# Comparing substitutions in a minibinder against flavodoxin

The target is flavodoxin from Eubacteriales.

Target sequence: MEVKMKKLVVYYSLEGNTQLIAEAMAKAIGADILVLNPQNEMKSKGFSKYLWGGTQVMMKKLPLLQPLIHDATAYDLILIGTPVWAWTYAPPLGTFFSQVDLKDKQIGLFSCHGGQNGKTFEKMRQILDKNIFLGEIDFFEPLKNQKPEQVEKASKWAREIEVKASY

Starting binder sequence: SANDTMRAYIAELKSIMAKLDPDSEEDVKALMAFFFKVDKHKKDNNVDPSLIKEFKDIAEDYFRKFAGMNF

Modelled complex:
């Protein structure tokens, strides 16, 4: 008799890089998806998006989110994904961490970045320090770079994390 | 001129990038203030699109490579 583990992928994505990866992971392991949707998302293009994103991080903003459609505390394995903004995780993740107290969960972390991850995983581990970390993986601009290969990388890693998530 | 100001901003961007300590909150705040200043100049003035593209390309490369930014 197989023990049924409840699995969740939580992520924020502005332009789809993290969404691509999160959807591949969720499909690979049969996880539910929790999208973090800010109530006030600026639809910037070009250079202005960097100023907007950098400002949100610099000001340590905790943007209000639309209601969360899943209770993350009800899940056993949680994969948490973020784009990298100014050397760290994106502000919607900060709001999620402030609203949801995760304890004794099995957690995998993933990120999408433009060339380096900064302190993204270090800072996420510090906030989520009451949990069990199973692994971390990063992706270099997956919408633009080797997209099929990066989708397969995500799927394979998610299955590996699922194996590690044993009782 | 508006274009001369933009050329000066391109030079200033390169100087800032050479000195920036990404672990310094003060340096990061100064960089963001500089980018807001440049954005305001671009919006308030008639700047040659080729200069805007040059600044954008340099800044985006920096944001991606050094700040790790991806959307």
């Amino acid at each position: 008799m197989e023990v049924k583990m409840k699995k969740l992928v939580v992520y924020y994505s502005l332009e789809g890089n993290t969404q691509l990866i999160a959807e591949a992971m969720a499909k690979a392991i049969g996880a539910d998806i929790l999208v973090l949707n800010p109530q006030n998302e600026m639809k910037s293009k070009g250079f202005s998006k960097y100023l907007w994103g950098g400002t949100q991080v610099m000001m340590k903003k905790l943007p209000l989110l639309q209601p969360l459609i899943h209770d993350a505390t009800a899940y056993d394995l949680i994969l948490i994904g973020t784009p990298v903004w100014a050397w760290t995780y994106a502000p919607p993740l900060g709001t999620f961490f402030s609203q949801v107290d995760l304890k004794d969960k099995q957690i995998g972390l993933f990120s999408c970045h433009g060339g380096q991850n900064g302190k993204t995983f270090e800072k996420m581990r510090q906030i989520l320090d009451k949990n069990i970390f199973l692994g971390e993986i990063d992706f270099f601009e997956p919408l633009k770079n080797q997209k099929p290969e990066q989708v397969e990388k995500a799927s394979k890693w998610a299955r590996e994390i699922e194996v590690k998530a044993s009782y | 001129s508006a274009n001369d100001t933009m050329r000066a901003y391109i030079a200033e961007l390169k100087s800032i990038m050479a000195k920036l300590d990404p672990d310094s909150e003060e340096d990061v705040k100064a960089l963001m203030a500089f980018f807001f200043k440049v954005d305001k100049h671009k919006k308030d003035n008639n700047v040659d699109p080729s200069l805007i593209k040059e600044f954008k390309d340099i800044a985006e490369d920096y944001f991606r490579k050094f700040a790790g930014m991806n959307f």

All structures here are predictions, and every verdict on binding is computed from their interfaces rather than measured.

## Trial 1: F35Y

The starting design is the first baseline. Its Phe35, in helix 2, rests against the target's Phe47 and Leu51. Substituting tyrosine is predicted to be harmless but no improvement, so the baseline stands. Tyr35 touches the same residues, suggesting that the added hydroxyl has little to offer this hydrophobic patch.

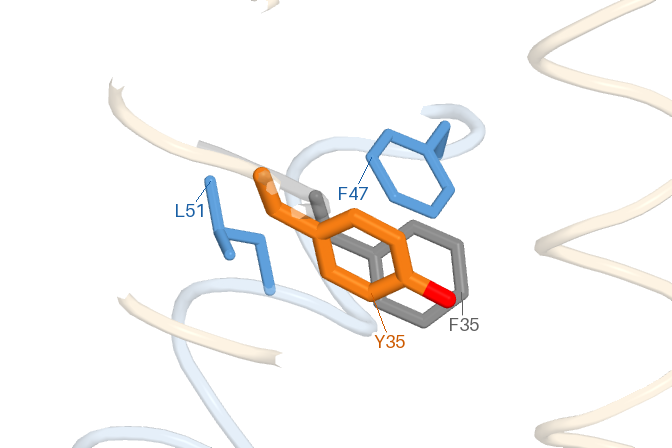
F35Y beside target Phe47 and Leu51, with the old side chain in gray, the new one in orange and target residues in blue. Dashes in these pictures mark polar contacts in a single prediction; the text counts only contacts that most of the models share.

## Trial 2: F35L/F66E

Binder Phe35, against target Phe47 and Leu51, now becomes leucine. In helix 3, Phe66, whose backbone hydrogen-bonds to target Trp87 and Gln116, becomes glutamate. The pair far outperforms the baseline in silico and is carried forward.

Leu35 retains only target Leu51, Glu66 preserves the backbone bonds, and binder Glu25 gains a salt bridge to target Lys60. Shedding aromatic bulk may let the helices settle better, but neither substitution can be credited alone.

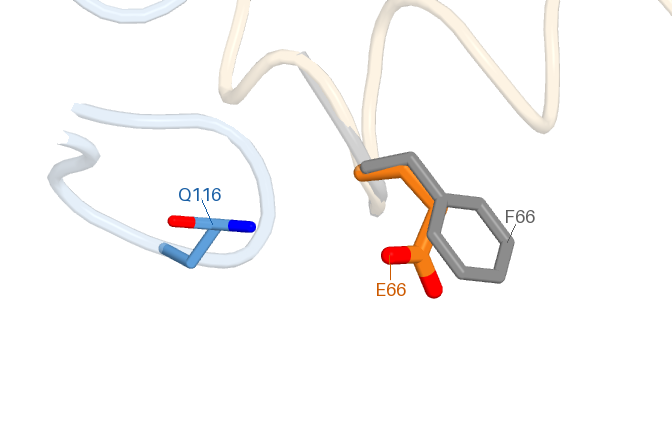
F66E shown with target Gln116.

## Trial 3: V28Q

Val28, in binder helix 2, only grazes the target's Met58 and Trp87. With glutamine there, the design ties the baseline in silico, and valine stays. The longer side chain makes fuller contact with target Met58, though apparently not enough to matter in this background.

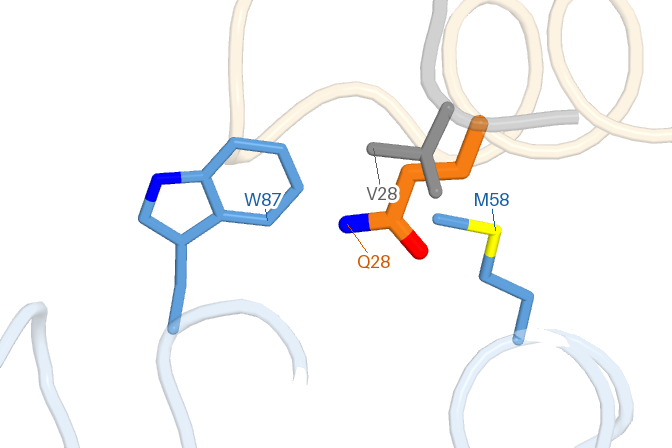
V28Q near target Met58 and Trp87.

## Trial 4: E66V

Binder Glu66 hydrogen-bonds through its backbone to target Trp87 and Gln116. Changing it to valine makes no appreciable predicted difference, so the baseline keeps glutamate. Val66 forms the same bonds, as phenylalanine did. Main-chain bonds need no particular side chain, and the negative charge is probably not what drives the gain in trial 2.

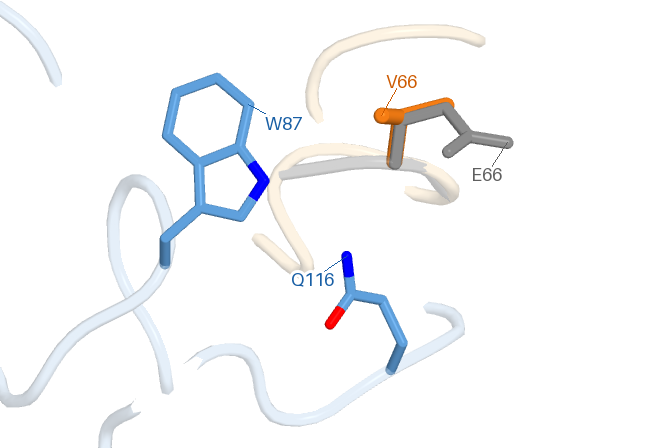
E66V alongside target Trp87 and Gln116.

## Trial 5: M32F

Met32, in binder helix 2, lies along a target helix, touching Leu51, Gly54, Thr55 and Met58. Phenylalanine here is predicted to be helpful and joins the baseline.

Phe32 contacts target Leu51, Gly54 and Met58 but gives up Thr55. Because glycine has no side chain, Gly54 leaves a shallow hollow on the target helix, and a flat, rigid ring plausibly covers it better than flexible methionine does.

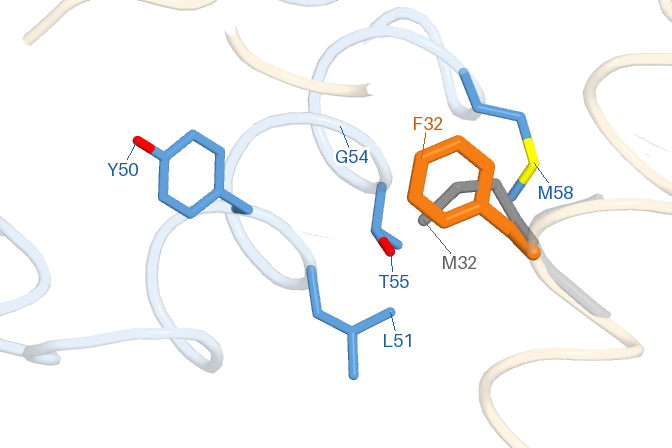
M32F with target Tyr50, Leu51, Gly54, Thr55 and Met58.

## Trial 6: V28Q/K42M

Both substitutions fall in binder helix 2, where Val28 lightly brushes target Met58 and Trp87 and Lys42 has no consistent partner on the target. This variant outperforms the baseline in silico and replaces it.

Gln28 sits against target Met58 and Trp87, while Met42 just reaches target Phe47. Binder Leu35 and Asp39 also pick up Phe47, and binder Glu25 adds a salt bridge to target Lys123, suggesting a closer fit along the helix. Since V28Q alone is neutral in trial 3, the gain could come from Met42, from the pairing, or from glutamine working differently beside the new Phe32.

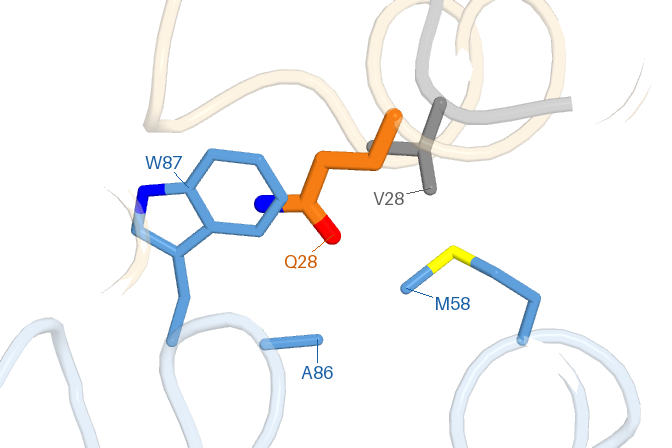
V28Q among target Met58, Ala86 and Trp87.

## Trial 7: E66M/F71V

Binder Glu66, backbone-bonded to target Trp87 and Gln116, becomes methionine, and the C-terminal Phe71 becomes valine. Phe71 nestles among target Leu14, Glu15, Lys49, Tyr50 and Trp85, with a backbone bond to Glu15. The combination is predicted to be very harmful and is dropped.

Met66 keeps its backbone bonds. Val71 bonds to the backbone of target Leu14 and Glu15 but no longer reaches Tyr50, and binder Asn70 loses its backbone bond to target Trp85. Given the tolerance at position 66 in trial 4, the missing ring is the likelier cause, although it is not tested alone.

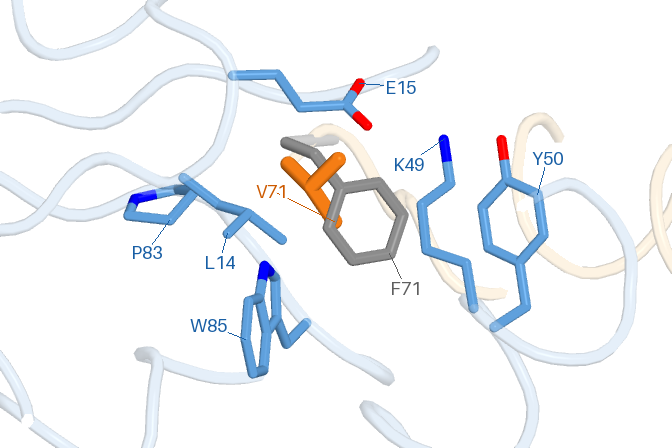
F71V amid target Leu14, Glu15, Lys49, Tyr50, Pro83 and Trp85.

## Trial 8: Y62F/A67G

Tyr62 and Ala67, in binder helix 3, both lean on target Trp87, and Ala67 also shares a main-chain hydrogen bond with it. With phenylalanine and glycine in their places, the design underperforms in silico, so neither is kept.

Phe62 still touches target Trp87, whereas Gly67 retains only the hydrogen bond. The cost could lie in the lost methyl group, glycine's weaker helix preference, the missing tyrosine hydroxyl, or some combination.

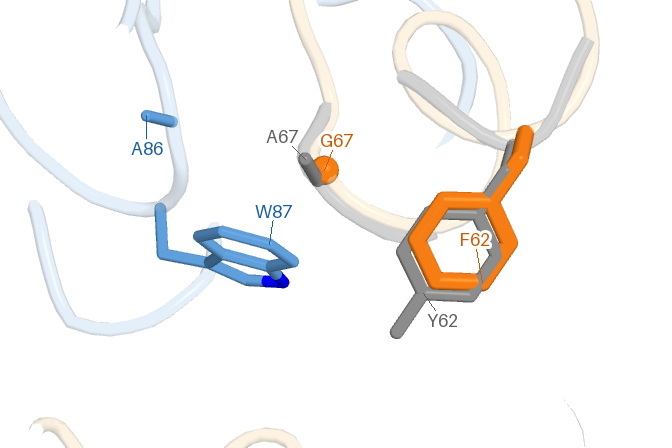
Y62F and A67G next to target Ala86 and Trp87.

## Trial 9: D23N

Asp23, in the loop before binder helix 2, lies against target Lys119 and forms a salt bridge with it. Asparagine comes out level in silico and is not adopted. Asn23 hydrogen-bonds to the same lysine, so a neutral polar partner seems sufficient here.

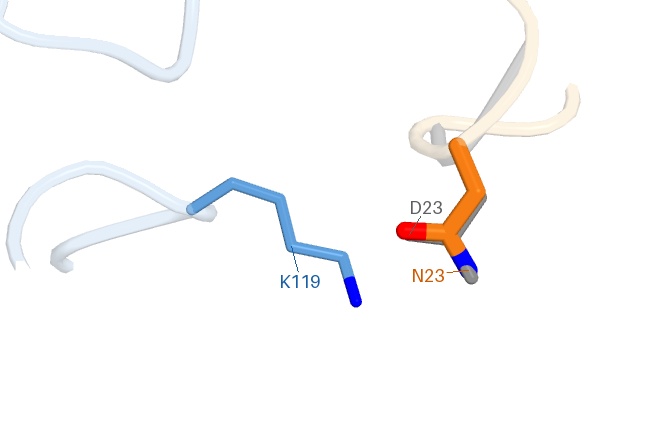
D23N and target Lys119.

## Trial 10: F63L

Phe63, in binder helix 3, contacts target Phe47 and Tyr50. The leucine variant outperforms the baseline in silico and takes its place.

Leu63 keeps only target Tyr50, which binder Arg64 now touches too. Meanwhile, binder Leu35 loses target Leu51, and binder Phe36 draws back from target Leu51 and Thr55. These contacts do not readily explain the gain, though a smaller side chain may relieve crowding among the aromatic rings.

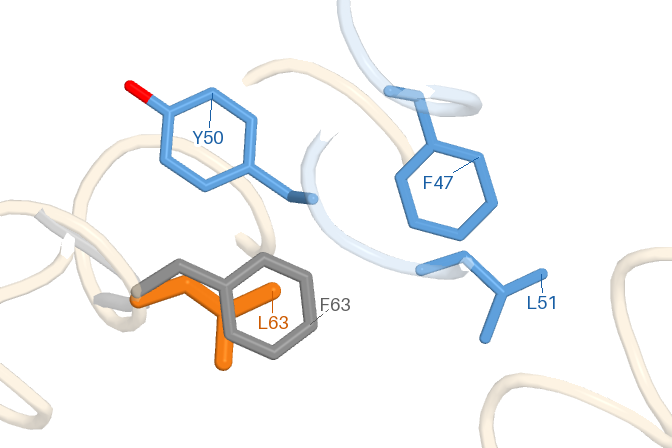
F63L beside target Phe47, Tyr50 and Leu51.

## Trial 11: G68N

Gly68 begins the binder's tail and makes a main-chain hydrogen bond with target Gly114. Asparagine is predicted to be harmless, without benefit, and glycine remains.

Asn68 preserves that bond, touches target Val84, Gly115 and Gln116, and hydrogen-bonds to the Gln116 backbone. Binder Ala67 also gains a backbone bond with target Ala86. However, binder Arg64 loses target Gly114 and binder Glu66 loses its bond to target Gln116, so gains and losses may cancel.

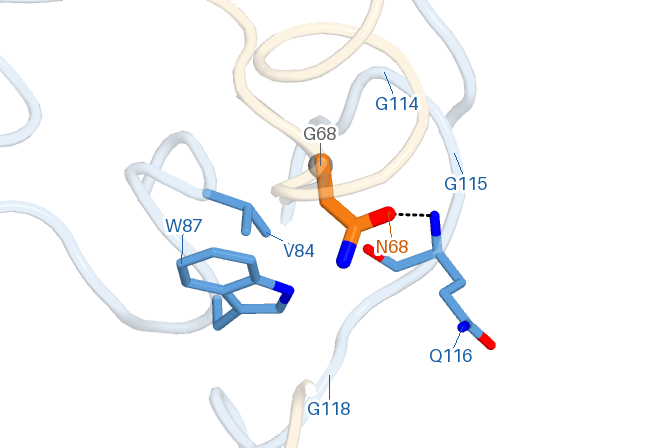
G68N with target Val84, Trp87, Gly114, Gly115 and Gln116.

## Trial 12: F36H/K56D

Phe36, in binder helix 2, skims target Leu51, while Lys56, in helix 3, rests on target Phe47. Histidine and aspartate together leave the prediction essentially unchanged, and the baseline holds.

His36 meets target Leu51 more fully and hydrogen-bonds to Thr55, and Asp56 still touches target Phe47. Binder Leu35 regains target Leu51, but binder Asp39 loses target Phe47. It looks like an even exchange.

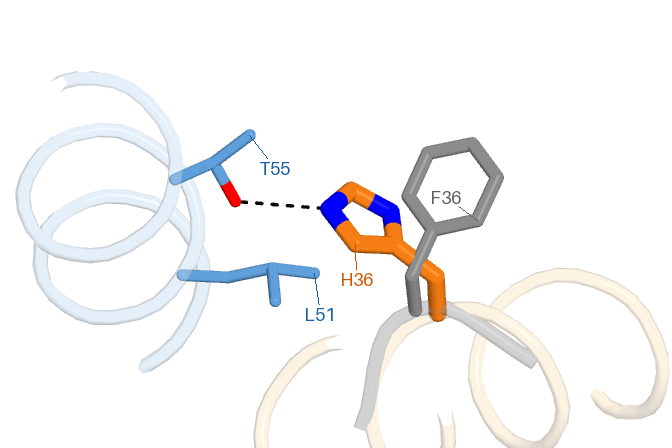
F36H near target Leu51 and Thr55.

## Trial 13: F55R/F71A

Phe55, in binder helix 3, contacts target Phe47 and becomes arginine. Binder Phe71, surrounded by target Leu14, Glu15, Lys49, Tyr50 and Trp85, becomes alanine. In silico, this design underperforms by a wide margin and is discarded.

Arg55 still reaches target Phe47. Ala71 touches and backbone-bonds to target Leu14 and Glu15 but loses Lys49, Tyr50 and Trp85. Binder Asp39 and Glu60 also lose contacts around target Phe47, although binder Leu63 and Arg64 gain others. As in trial 7, a large drop accompanies removal of the terminal ring, but placing a charge beside a hydrophobic patch may contribute.

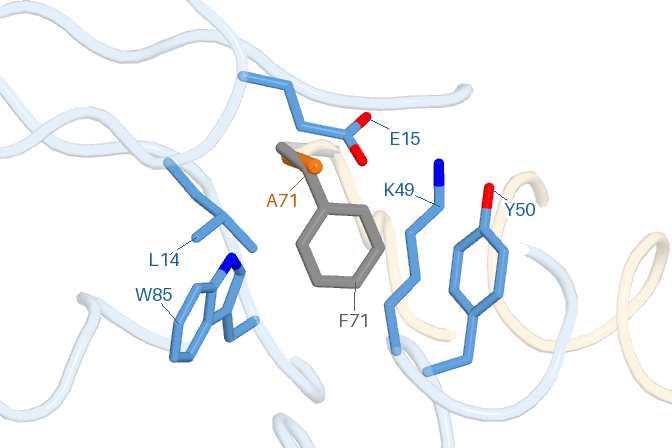
F71A among target Leu14, Glu15, Lys49, Tyr50 and Trp85.

## Trial 14: K56M

Binder Lys56, against target Phe47, is changed to methionine. The variant matches the baseline in silico and is not carried forward. Methionine touches that ring just as lysine and aspartate do, which suggests that charge matters little at this position.

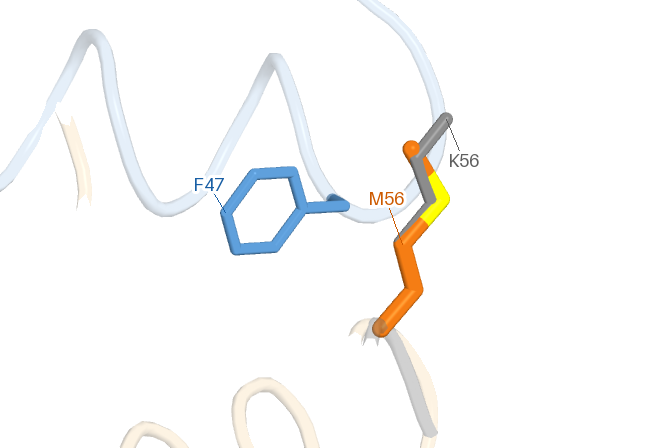
K56M next to target Phe47.

## Trial 15: E25W

Glu25, early in binder helix 2, forms salt bridges with target Lys60 and Lys123. Tryptophan is predicted to be neither helpful nor harmful, so glutamate stays. Trp25 lies against target Met58 and Lys60, and this added packing may compensate for the lost charge pairing.

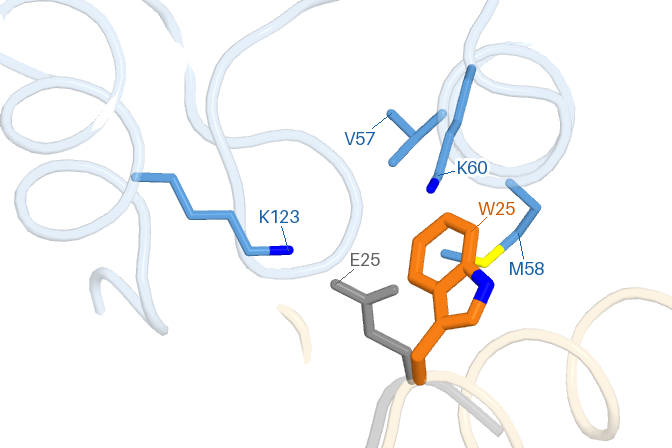
E25W with target Val57, Met58, Lys60 and Lys123.

## Trial 16: A2P/M69F

Ala2, in binder helix 1, makes no lasting contact with the target. Met69, in the binder's tail, fits among target Tyr50, Gly53, Trp85 and Ala86. Introducing proline and phenylalanine gives a tie in silico, leaving the baseline as it is.

Pro2 likewise has no regular partner. Phe69 keeps methionine's neighbors and adds a main-chain bond with target Gly114. Binder Phe36 gains target Leu51, while binder Glu60 and Arg64 lose target Gly46 and Tyr50, respectively. The site around position 69 appears to accept either large hydrophobic side chain.

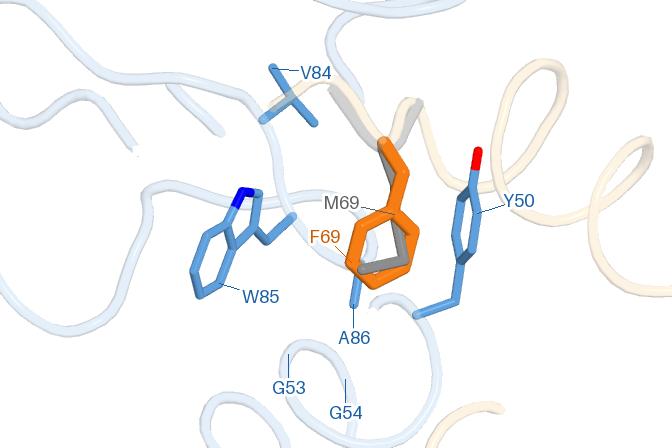
M69F amid target Tyr50, Gly53, Trp85 and Ala86.

## Trial 17: A67G

Binder Ala67, which touches target Trp87 and bonds to its backbone, now becomes glycine on its own. The substitution is predicted to be harmless, but offers no gain and is left out.

Gly67 loses the packing but makes main-chain bonds with target Ala86 and Trp87. The decline in trial 8 may therefore reflect Y62F or the pairing, with the caveat that the baseline has since acquired Leu63.

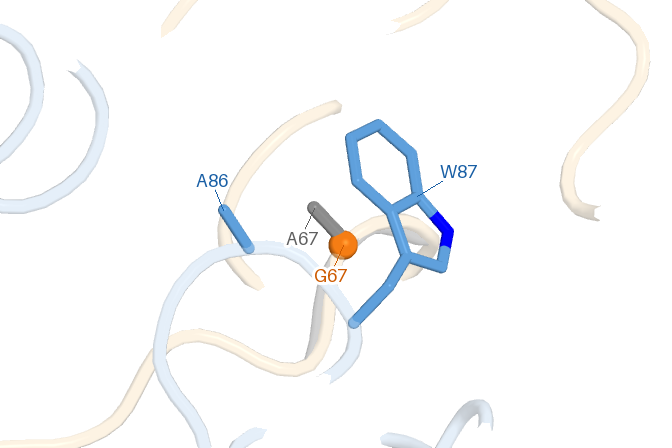
A67G beside target Ala86 and Trp87.

## The final design and what the target wants

The best design is the one from trial 10. It carries V28Q/M32F/F35L/K42M/F63L/F66E, far outperforms the start in silico, and has a confidently predicted interface.

Final binder sequence: SANDTMRAYIAELKSIMAKLDPDSEEDQKALFAFLFKVDKHMKDNNVDPSLIKEFKDIAEDYLRKEAGMNF

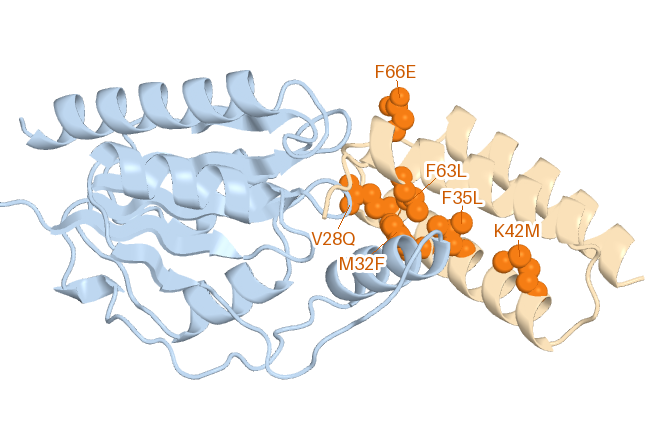
The whole final complex, with the target in pale blue, the binder in pale orange and side chains that differ from the start as orange spheres.

The predictions favor a binder whose residues 66 to 70 hydrogen-bond through their backbone to the target around Val84, Trp87 and Gly114. The tail does well with a large hydrophobic residue at 69 and phenylalanine at 71, both against target Tyr50 and Trp85.

On the binder helices, they favor a ring at 32 over target Gly54 and Met58, but leucine over phenylalanine at 63 beside target Tyr50. Binder Leu35, Phe55 and Ala59 cover target Phe47, while binder Gln28, Tyr62 and Ala67 surround target Trp87. Binder positions 23, 25, 56 and 66 each tolerate losing their charge, and extra contacts alone, as at 68, do not ensure better predicted binding.

The changes to avoid are shrinking binder Phe71 and, less certainly, putting a charge at 55 or removing the Tyr62 hydroxyl, bearing in mind that each of these predicted penalties comes from a paired substitution.